A binder for this site on the Armatimonas beta-lactamase has to deal with mixed chemistry. Glutamates and arginines on short helices lie beside valines, an isoleucine and a tyrosine, so one set of nanobody loops meets both charged and nonpolar surface. Covering nonpolar groups generally pays, while stripping water from a charge costs energy unless a partner replaces it.

Target sequence: MSELFDKNFPGEGGGAVTVVGSHIARFGVGLDQRVVPCSTFKIVLAHLALEAKLVKGPDELWKFTGKKSGRKEWDRDLSLRTALETSAEWYFQQVARKLGAERLRAGVKKIGYGSGWSGKDPALAWHDGTITISPVEHVLLMQRLSAGTWPFPLELQNTVKKCLAYSVDSNVTLWGKTGSSGKGKDGRSLGWYVGAFSRQGETTAFAILRHAPGAIGPQVRERLVQRLTTPY

Starting nanobody: QVQLVESGGGMVQPGGSLRLSCAASGFKIRIRDMSWVRRAPGKGPEWVSTIIAFRRTTSYADSVKGRFTISRDNAKNTLYLQMNSLKPEDTALYYCATPEYDDDGEQMHWGQGTQVTVSS

The two are predicted to dock like this:
């Protein structure tokens, strides 16, 4: 367990928090600092979309009609599942617009998500600094989601986790969501990876954040996955 | 050390088929997004297809949809591109590509390419 994480993981300006049962472990830096969640907030948006019945299920396609982003994996018809897999911005902006500010704010409040949401434009919520969360707060939410104790029906929570889940190898499963910011004024960016993995019958919730030049979510995810897939 | 080695190119008549392979070493192919990119004579790179890390989710350029299929074999650590109904405009040097993430961000790795020529 301790060999998966250390004070240098996931790299400069980074840290991780893990939870196994009642045991919290802290590695590295920045663990109590609230920052924007970036695309990790799409876990919340996915739950709210299903709760509000904005989609009939995770595989219903929404037609792409907007401006091309240049990202081929986004510029196509998408379902909730494929939008989560690709972190497609237009899809979740439409979810947020269809929810509206009142339902988004109420949903964030009932989940107990970080700072709560103080913004006006729901389609900007995860970008504009009007909602923030620390790695410590985030891992506790991931532990609750892993246990099925978010304030949604269990089946709904399981649907979202299945959209985020994959088998890393024959004895390791993982579900999670990346988040990346653009380059800030100080040259630093955020790279998030949050979720849970199961290994040898033990489930570990995690929240991993790097705040540094060059930080991005896929980098953080790859570093975790590399540690999880080290051969015996 | 990351290496990508493409093979399976060749000369084929219009309407024919080819299967390209990309053998990867130095990393596990399942953990990264993998792409095919092509460069036609006198043109810049054109994205062809991507398969998402850990997923069966695929995407294709409009010019190849319905004719090309990307896949991978995690046990052989090999990426494939099945190309059917080939046209002269598919003539190009085909590369596989993958992002590598270091402390400074994303860097793209490319193989040497394999030539596909479609002519009568």
């Amino acid at each position: 367990m301790s060999e998966l994480f250390d004070k240098n993981f996931p790299g400069e300006g980074g840290g991780a928090v893990t939870v196994v049962g009642s045991h919290i472990a802290r590695f590295g830096v920045g663990l109590d600092q609230r920052v924007v969640p970036c695309s990790t907030f799409k876990i919340v948006l996915a739950h709210l979309a299903l709760e509000a019945k904005l989609v009939k299920g995770p595989d219903e396609l929404w037609k792409f009609t907007g401006k091309k982003s240049g990202r081929k994996e986004w510029d196509r018809d998408l379902s909730l599942r494929t939008a989560l897999e690709t972190s497609a911005e237009w899809y979740f902006q439409q979810v947020a617009r269809k929810l509206g500010a009142e339902r988004l704010r109420a949903g964030v409040k009932k989940i107990g998500y970080g700072s709560g949401w103080s913004g006006k434009d729901p389609a900007l919520a995860w970008h504009d600094g009007t909602i923030t969360i620390s790695p410590v707060e985030h891992v506790l939410l991931m532990q609750r989601l892993s246990a099925g104790t978010w304030p949604f029906p269990l089946e709904l929570q399981n649907t979202v986790k299945k959209c985020l889940a994959y088998s890393v190898d024959s004895n390791v499963t993982l579900w999670g969501k990346t988040g990346s910011s653009g380059k800030g004024k100080d040259g630093r960016s955020l790279g998030w990876y949050v979720g849970a993995f199961s290994r040898q019958g033990e489930t570990t919730a995690f929240a991993i954040l790097r705040h540094a030049p060059g930080a991005i979510g896929p980098q953080v995810r790859e570093r975790l996955v590399q540690r999880l897939t080290t051969p015996y | 050390q990351v290496q990508l080695v493409e093979s399976g190119g060749g000369m084929v008549q219009p309407g024919g088929s080819l299967r390209l392979s990309c053998a990867a070493s130095g990393f596990k192919i399942r953990i990264r997004d993998m792409s095919w990119v092509r460069r036609a004579p006198g043109k810049g790179p054109e994205w062809v297809s991507t398969i998402i890390a850990f997923r069966r989710t695929t995407s294709y350029a409009d010019s190849v949809k319905g004719r090309f299929t990307i896949s991978r074999d995690n046990a052989k650590n090999t990426l494939y591109l099945q190309m059917n109904s080939l046209k002269p405009e598919d003539t190009a040097l085909y590369y596989c590509a993958t992002p590598e993430y270091d402390d400074d961000g994303e860097q793209m790795h490319w193989g040497q390419g394999t030539q596909v020529t479609v002519s009568s």

All structures and outcomes here come from computational prediction, and none has been measured. Residues are numbered sequentially along each chain, not by an antibody scheme.

In the starting model, the binder's CDR1 reaches target V168, E222 and V225, and CDR2 lies against target E85 and Y166. CDR3 covers target I216, P218 and Q219, while the binder's framework residue W47 rests on target K72. Each mutant is made from the best design so far and compared with it.

The first mutant is Y101K/D102T, and its predicted affinity for the target is much worse. In CDR3 of the starting binder, Y101 lies against target I216, P218 and Q219, and D102 hydrogen-bonds to target Q219 through its backbone. The mutant cannot be placed reliably, so its new contacts are unknown. Replacing a broad ring with a flexible cation over a largely nonpolar patch is a plausible cause, but this pair cannot separate the two mutations.

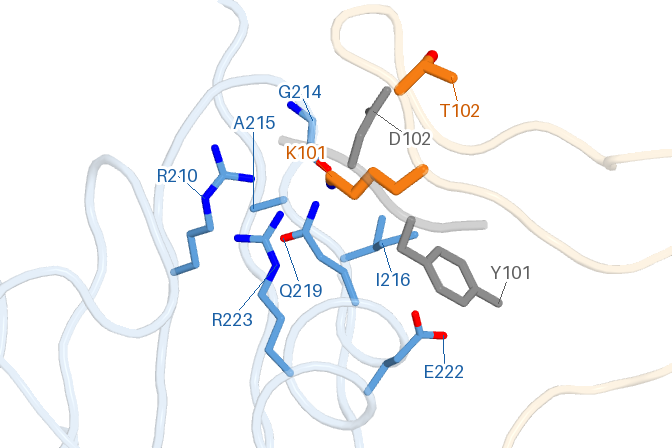
Y101K/D102T near target I216, Q219 and R223, with old side chains in gray, new ones in orange and target residues in blue. The close-ups each come from a single predicted structure, whose polar contacts are dashed; the text follows the consensus of the predictions, so the two can differ.

Next is R32Y/F54L, for which the computed verdict is a severely impaired binder. Binder R32 in CDR1 forms a salt bridge with target E222, and binder F54 in CDR2 rests on target Y166 and V225. The mutations remove a positive charge and shrink an aromatic surface, and no dependable pose remains. Either change could be responsible.

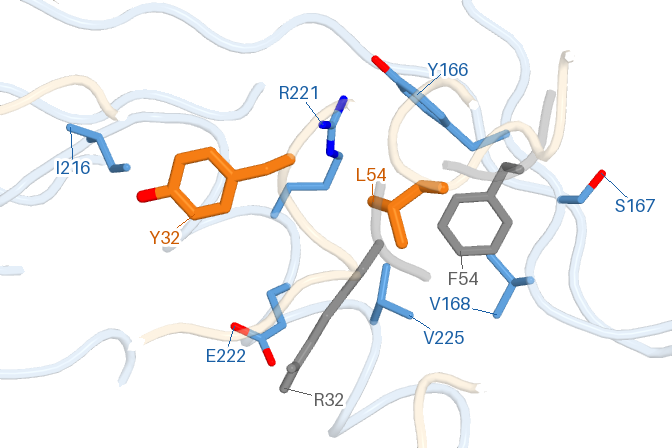
R32Y/F54L with target Y166, V168, E222 and V225.

Against the best design so far, still the starting one, R32Y alone is predicted to make a far poorer binder. The model again finds no convincing placement, so this mutation is damaging even with binder F54 intact. Tyrosine can donate a hydrogen bond but cannot balance the charge on target E222, which suggests that the salt bridge helps to position CDR1.

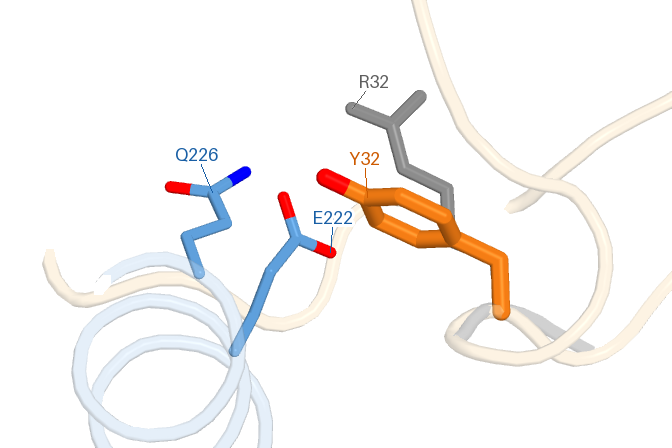
R32Y beside target E222 and Q226.

For Y101N/D103N, the expected strength of binding shrinks sharply. Binder D103 starts with a salt bridge to target R223 and a backbone hydrogen bond to target R210. Asparagine keeps roughly that shape without the charge, and at binder position 101 it offers much less surface than the ring. With no trustworthy pose, the loss cannot be divided between charge and packing.

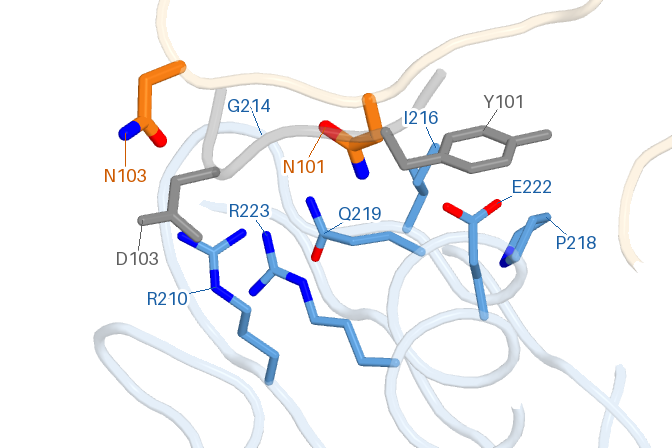
Y101N/D103N among target R210, I216, P218, Q219 and R223.

The modelled binding of R55V/D102T outperforms the best design so far. Binder R55 in CDR2 lies against target E85 and Y166, makes a salt bridge with that glutamate, and hydrogen-bonds to the backbone of target C163 and A165. Valine keeps the packing and gives up those polar links. In CDR3, binder T102 retains the backbone hydrogen bond to target Q219, which needs no particular side chain.

Perhaps the arginine's bonds do not repay the cost of fitting and desolvating it, although neither mutation can take the credit alone. Since D102T is tolerated here, Y101K becomes the likelier culprit in the first mutant. R55V and D102T are both carried forward.

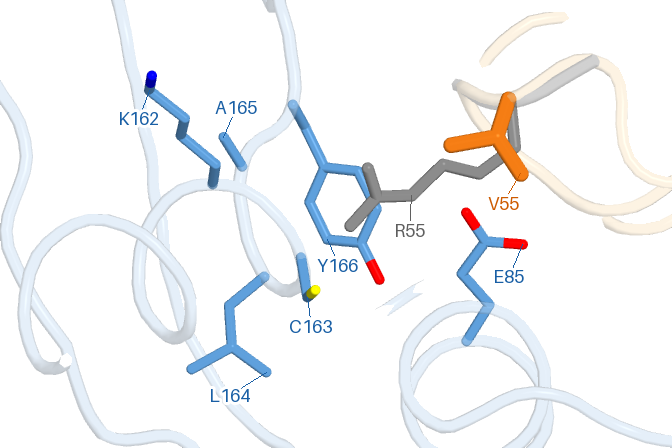
R55V with target E85, C163, A165 and Y166.

With A53P/F54W, predicted affinity for the target worsens greatly. Binder A53 only grazes target Y166, while its neighbour F54 sits against target Y166 and V225. Proline restricts the loop backbone and tryptophan needs more room, so either could disturb that fit. The mutant's placement is too uncertain to tell which does.

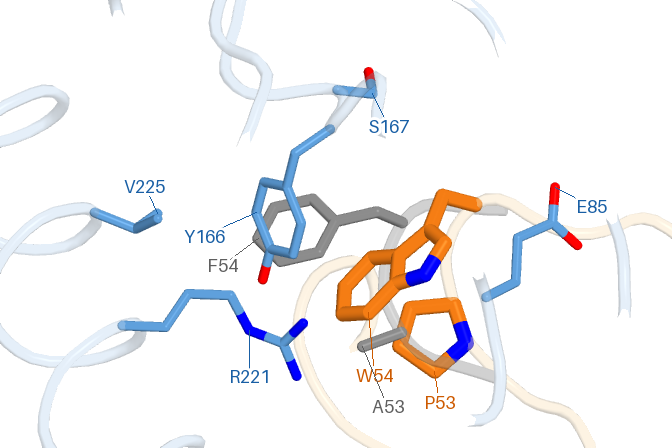
A53P/F54W near target Y166, R221 and V225.

The computed verdict on T57R/T102S is a badly impaired binder. Binder T57 hydrogen-bonds to target E85, and binder T102 uses its backbone to bond to target Q219. Arginine might look like a natural partner for a glutamate, but it is probably too long for a spot that threonine already reaches. Serine could also loosen CDR3, and there is no reliable structure to decide between these ideas.

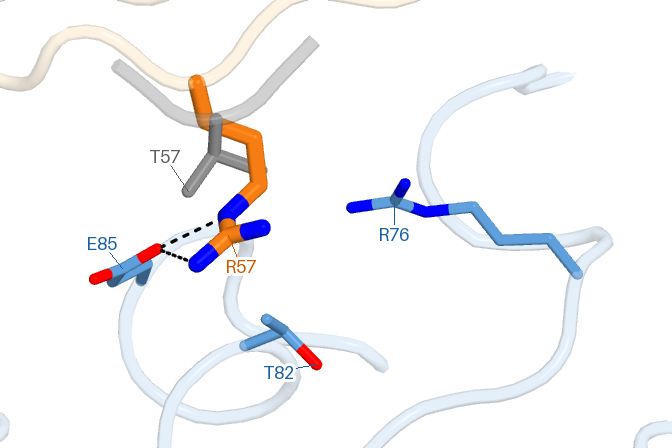
T57R with target R76, T82 and E85.

Compared with the best design so far, R32M is predicted to leave a much poorer binder. Methionine preserves much of arginine's length and flexibility, but it cannot form the salt bridge with target E222, and the complex no longer has a well-defined pose. A long side chain alone appears insufficient here.

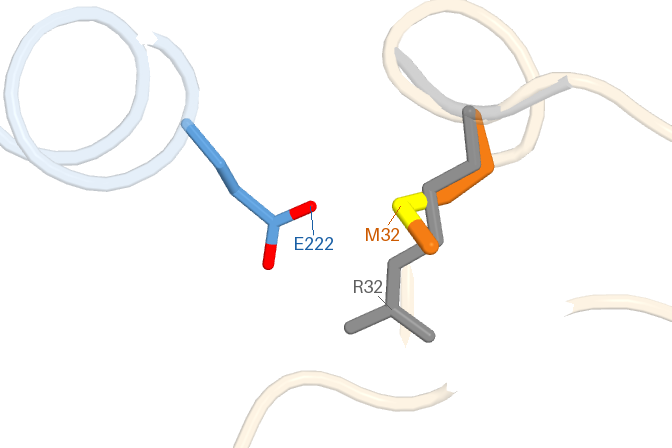
R32M beside target E222.

For R32Y, now on the R55V/D102T background, computed binding strength falls steeply. As before, the charge pairing with target E222 is removed and the model cannot settle on a placement. The mutations carried in CDR2 and CDR3 evidently do not make up for it.

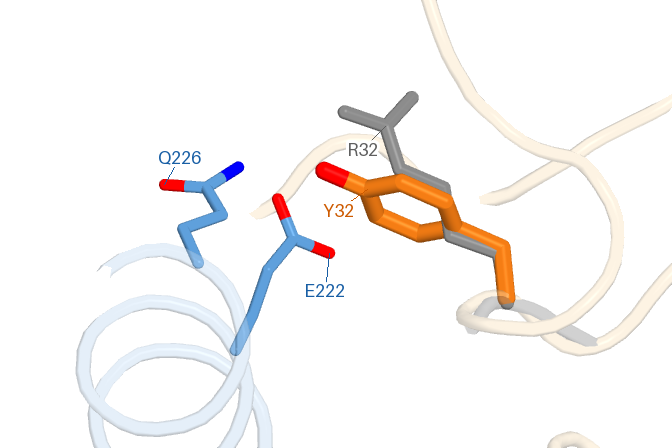
R32Y shown with target E222 and Q226.

Y101S is predicted to underperform the best design so far by a wide margin. In that design, binder Y101 spreads across target I216, P218, Q219 and E222. Serine keeps a hydroxyl but lacks the ring, and it yields no credible pose. This single mutation isolates the position and suggests that the ring's broad surface is what this patch needs.

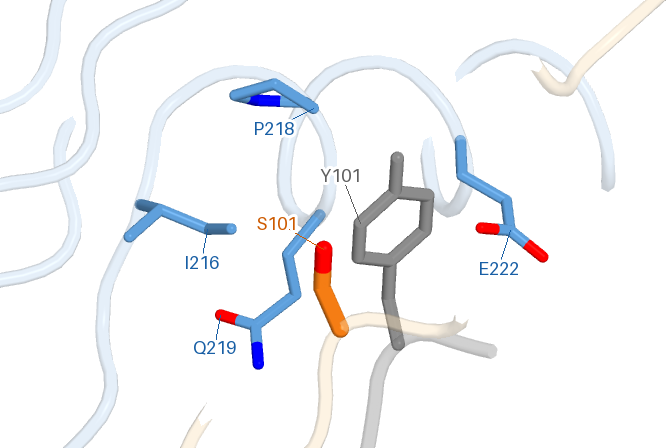
Y101S with target I216, P218, Q219 and E222.

For T57S/G105L, modelled affinity for the target is far worse. Serine could in principle keep binder T57's hydrogen bond to target E85, though it lacks threonine's methyl group. Binder G105 in CDR3 only skims target G214, I216 and Q219, and leucine there may crowd the target or strain the loop. The mutant has no dependable pose, so both explanations stay open.

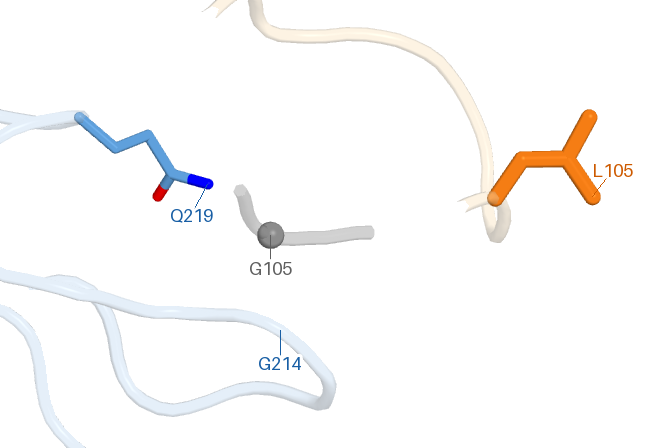
G105L near target G214 and Q219.

On T58E/E106I, the predicted verdict is a strongly impaired binder. Binder T58 has only a glancing contact with target R76, as does binder E106 with target I216. An acid near an arginine and an isoleucine near another isoleucine look reasonable on paper, yet the mutant cannot be placed with any certainty. The contacts do not explain this result.

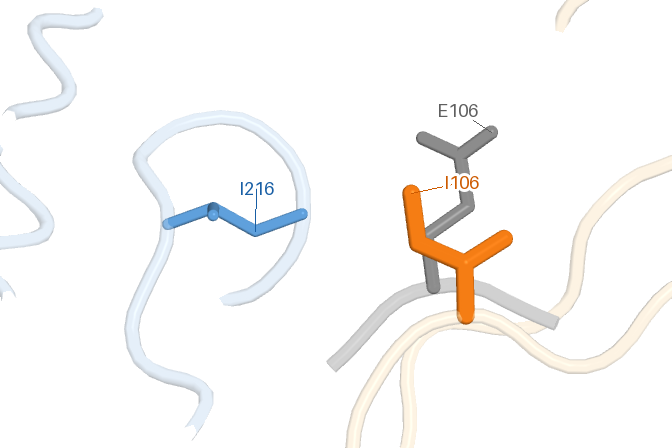
E106I beside target I216.

Against the best design so far, I29V/R30F is predicted to give a better binder. Binder R30 in CDR1 hydrogen-bonds to the backbone of target S167 and V168, whereas F30 lies against target V168 and V225. Binder position 29 makes no lasting target contact with either side chain. Elsewhere, binder R32 gains packing against target E222, binder T57 meets target T86, and the backbone of binder T58 bonds to target R76. The backbone bond from binder D103 to target R210 is lost.

A ring covering two valines is an appealing explanation, but I29V could also contribute by reshaping the loop. Both mutations are carried forward alongside R55V/D102T.

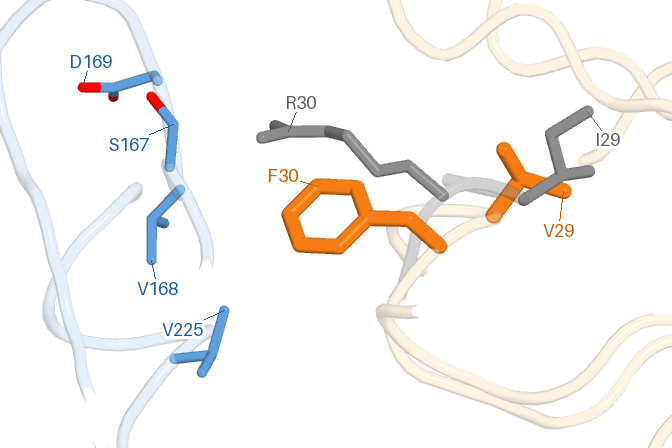
I29V/R30F with target S167, V168 and V225.

For R32Y on this updated background, the expected strength of binding shrinks. This time the complex holds a pose, in which binder Y32 both touches and hydrogen-bonds to target E222. The salt bridge is gone, however, as are binder T57's packing against target T86, binder D62's salt bridge with target K72, and binder Y101's backbone bond to target Q219. The altered CDR1 may soften the penalty, but a neutral hydrogen bond still seems a poor substitute for the charge pair, and arginine stays.

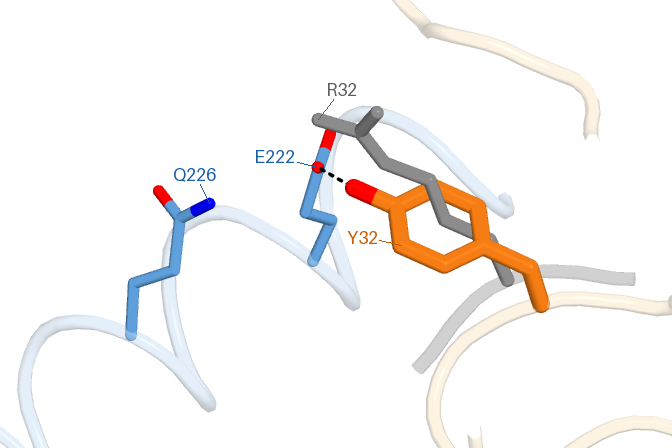
R32Y next to target E222 and Q226.

In predicted binding, V55G far outperforms the best design so far. Binder V55 rests against target E85 and Y166, and glycine hardly contacts either. The gains appear in other binder residues: F30 now reaches target Y166, I52 packs against target E85, and the backbone of R56 hydrogen-bonds to that same glutamate. Removing the side chain probably lets CDR2 settle more closely, or permits a backbone shape that valine resists. V55G is carried forward.

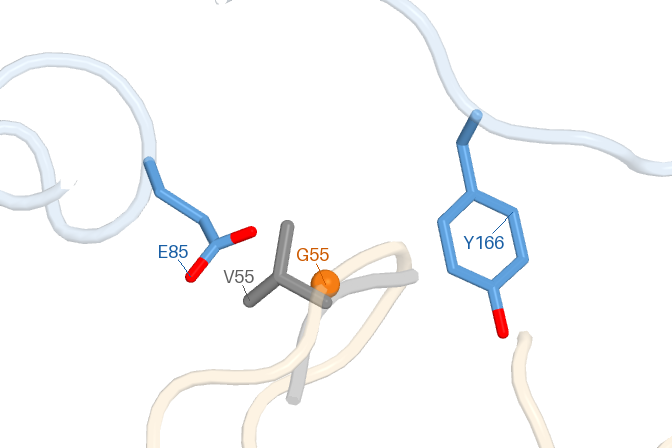
V55G with target E85 and Y166.

With G55K, computed affinity for the target is much worse. Lysine packs against target E85 and Y166 and hydrogen-bonds to the backbone of target C163 and A165, much as the original arginine does. Binder D103 also regains its backbone bond to target R210. In exchange, binder F30 loses target Y166, binder F54 loses target V168, and binder R56 loses its backbone bond to target E85. A long side chain here seems to win its own contacts at its neighbours' expense, so glycine is retained.

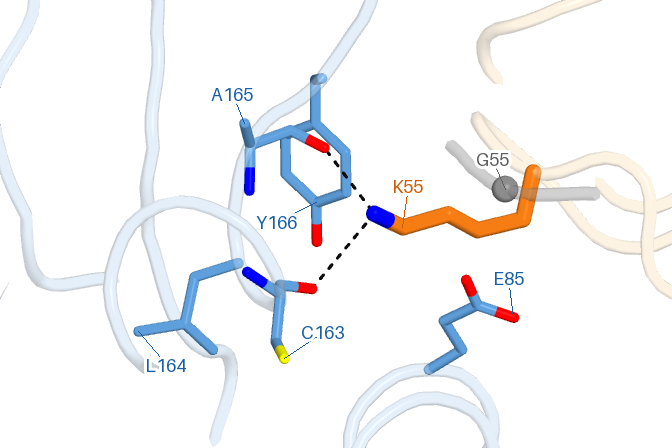
G55K among target E85, C163, A165 and Y166.

The modelled verdict on F30N is a greatly impaired binder. Binder F30 covers target Y166, V168 and V225, while asparagine only brushes target S167 and V168. The hydrogen bond from the binder's framework residue N74 to target Y166 also disappears. A small polar amide appears unable to stand in for the ring on this nonpolar patch, which supports a role for R30F in the earlier paired gain.

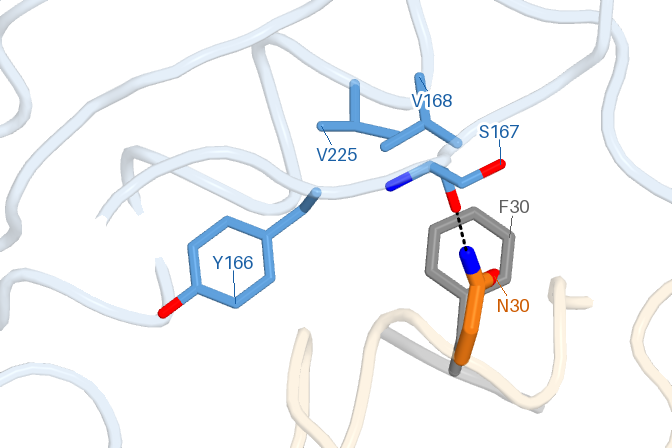
F30N with target Y166, S167, V168 and V225.

The best design overall is I29V/R30F/R55G/D102T, which is predicted to bind far better than the starting nanobody and has a confidently modelled interface.

Its sequence: QVQLVESGGGMVQPGGSLRLSCAASGFKVFIRDMSWVRRAPGKGPEWVSTIIAFGRTTSYADSVKGRFTISRDNAKNTLYLQMNSLKPEDTALYYCATPEYTDDGEQMHWGQGTQVTVSS

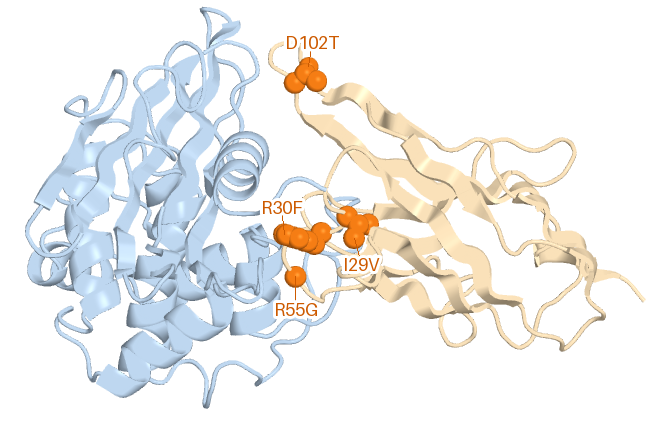
The whole final complex, with the target in pale blue, the binder in pale orange and the side chains that differ from the start as orange spheres.

For this target, the predictions favor aromatic rings over the nonpolar patches. Binder F30 and F54 share target Y166, V168 and V225, and binder Y101 covers target I216 and P218. Single mutations support the rings at positions 30 and 101, whereas F54 is only ever changed together with another residue.

Around those rings, the models favor matched charges and short hydrogen-bonding groups. The best-supported case is binder R32 against target E222. The final model also pairs binder D103 with target R210 and R223, and binder D62 with target K72, though neither is tested alone. Target E85 is held by binder T57 and the backbone of binder R56, an arrangement that appears to work best with glycine at binder position 55.

The predictions argue against neutral replacements at binder position 32, small polar residues at 30 or 101, and long cationic side chains at 55, even when those make attractive bonds of their own. They favor a binder that covers the nonpolar surface with rings, answers target E222 with arginine, and leaves CDR2 room to lie close to target E85.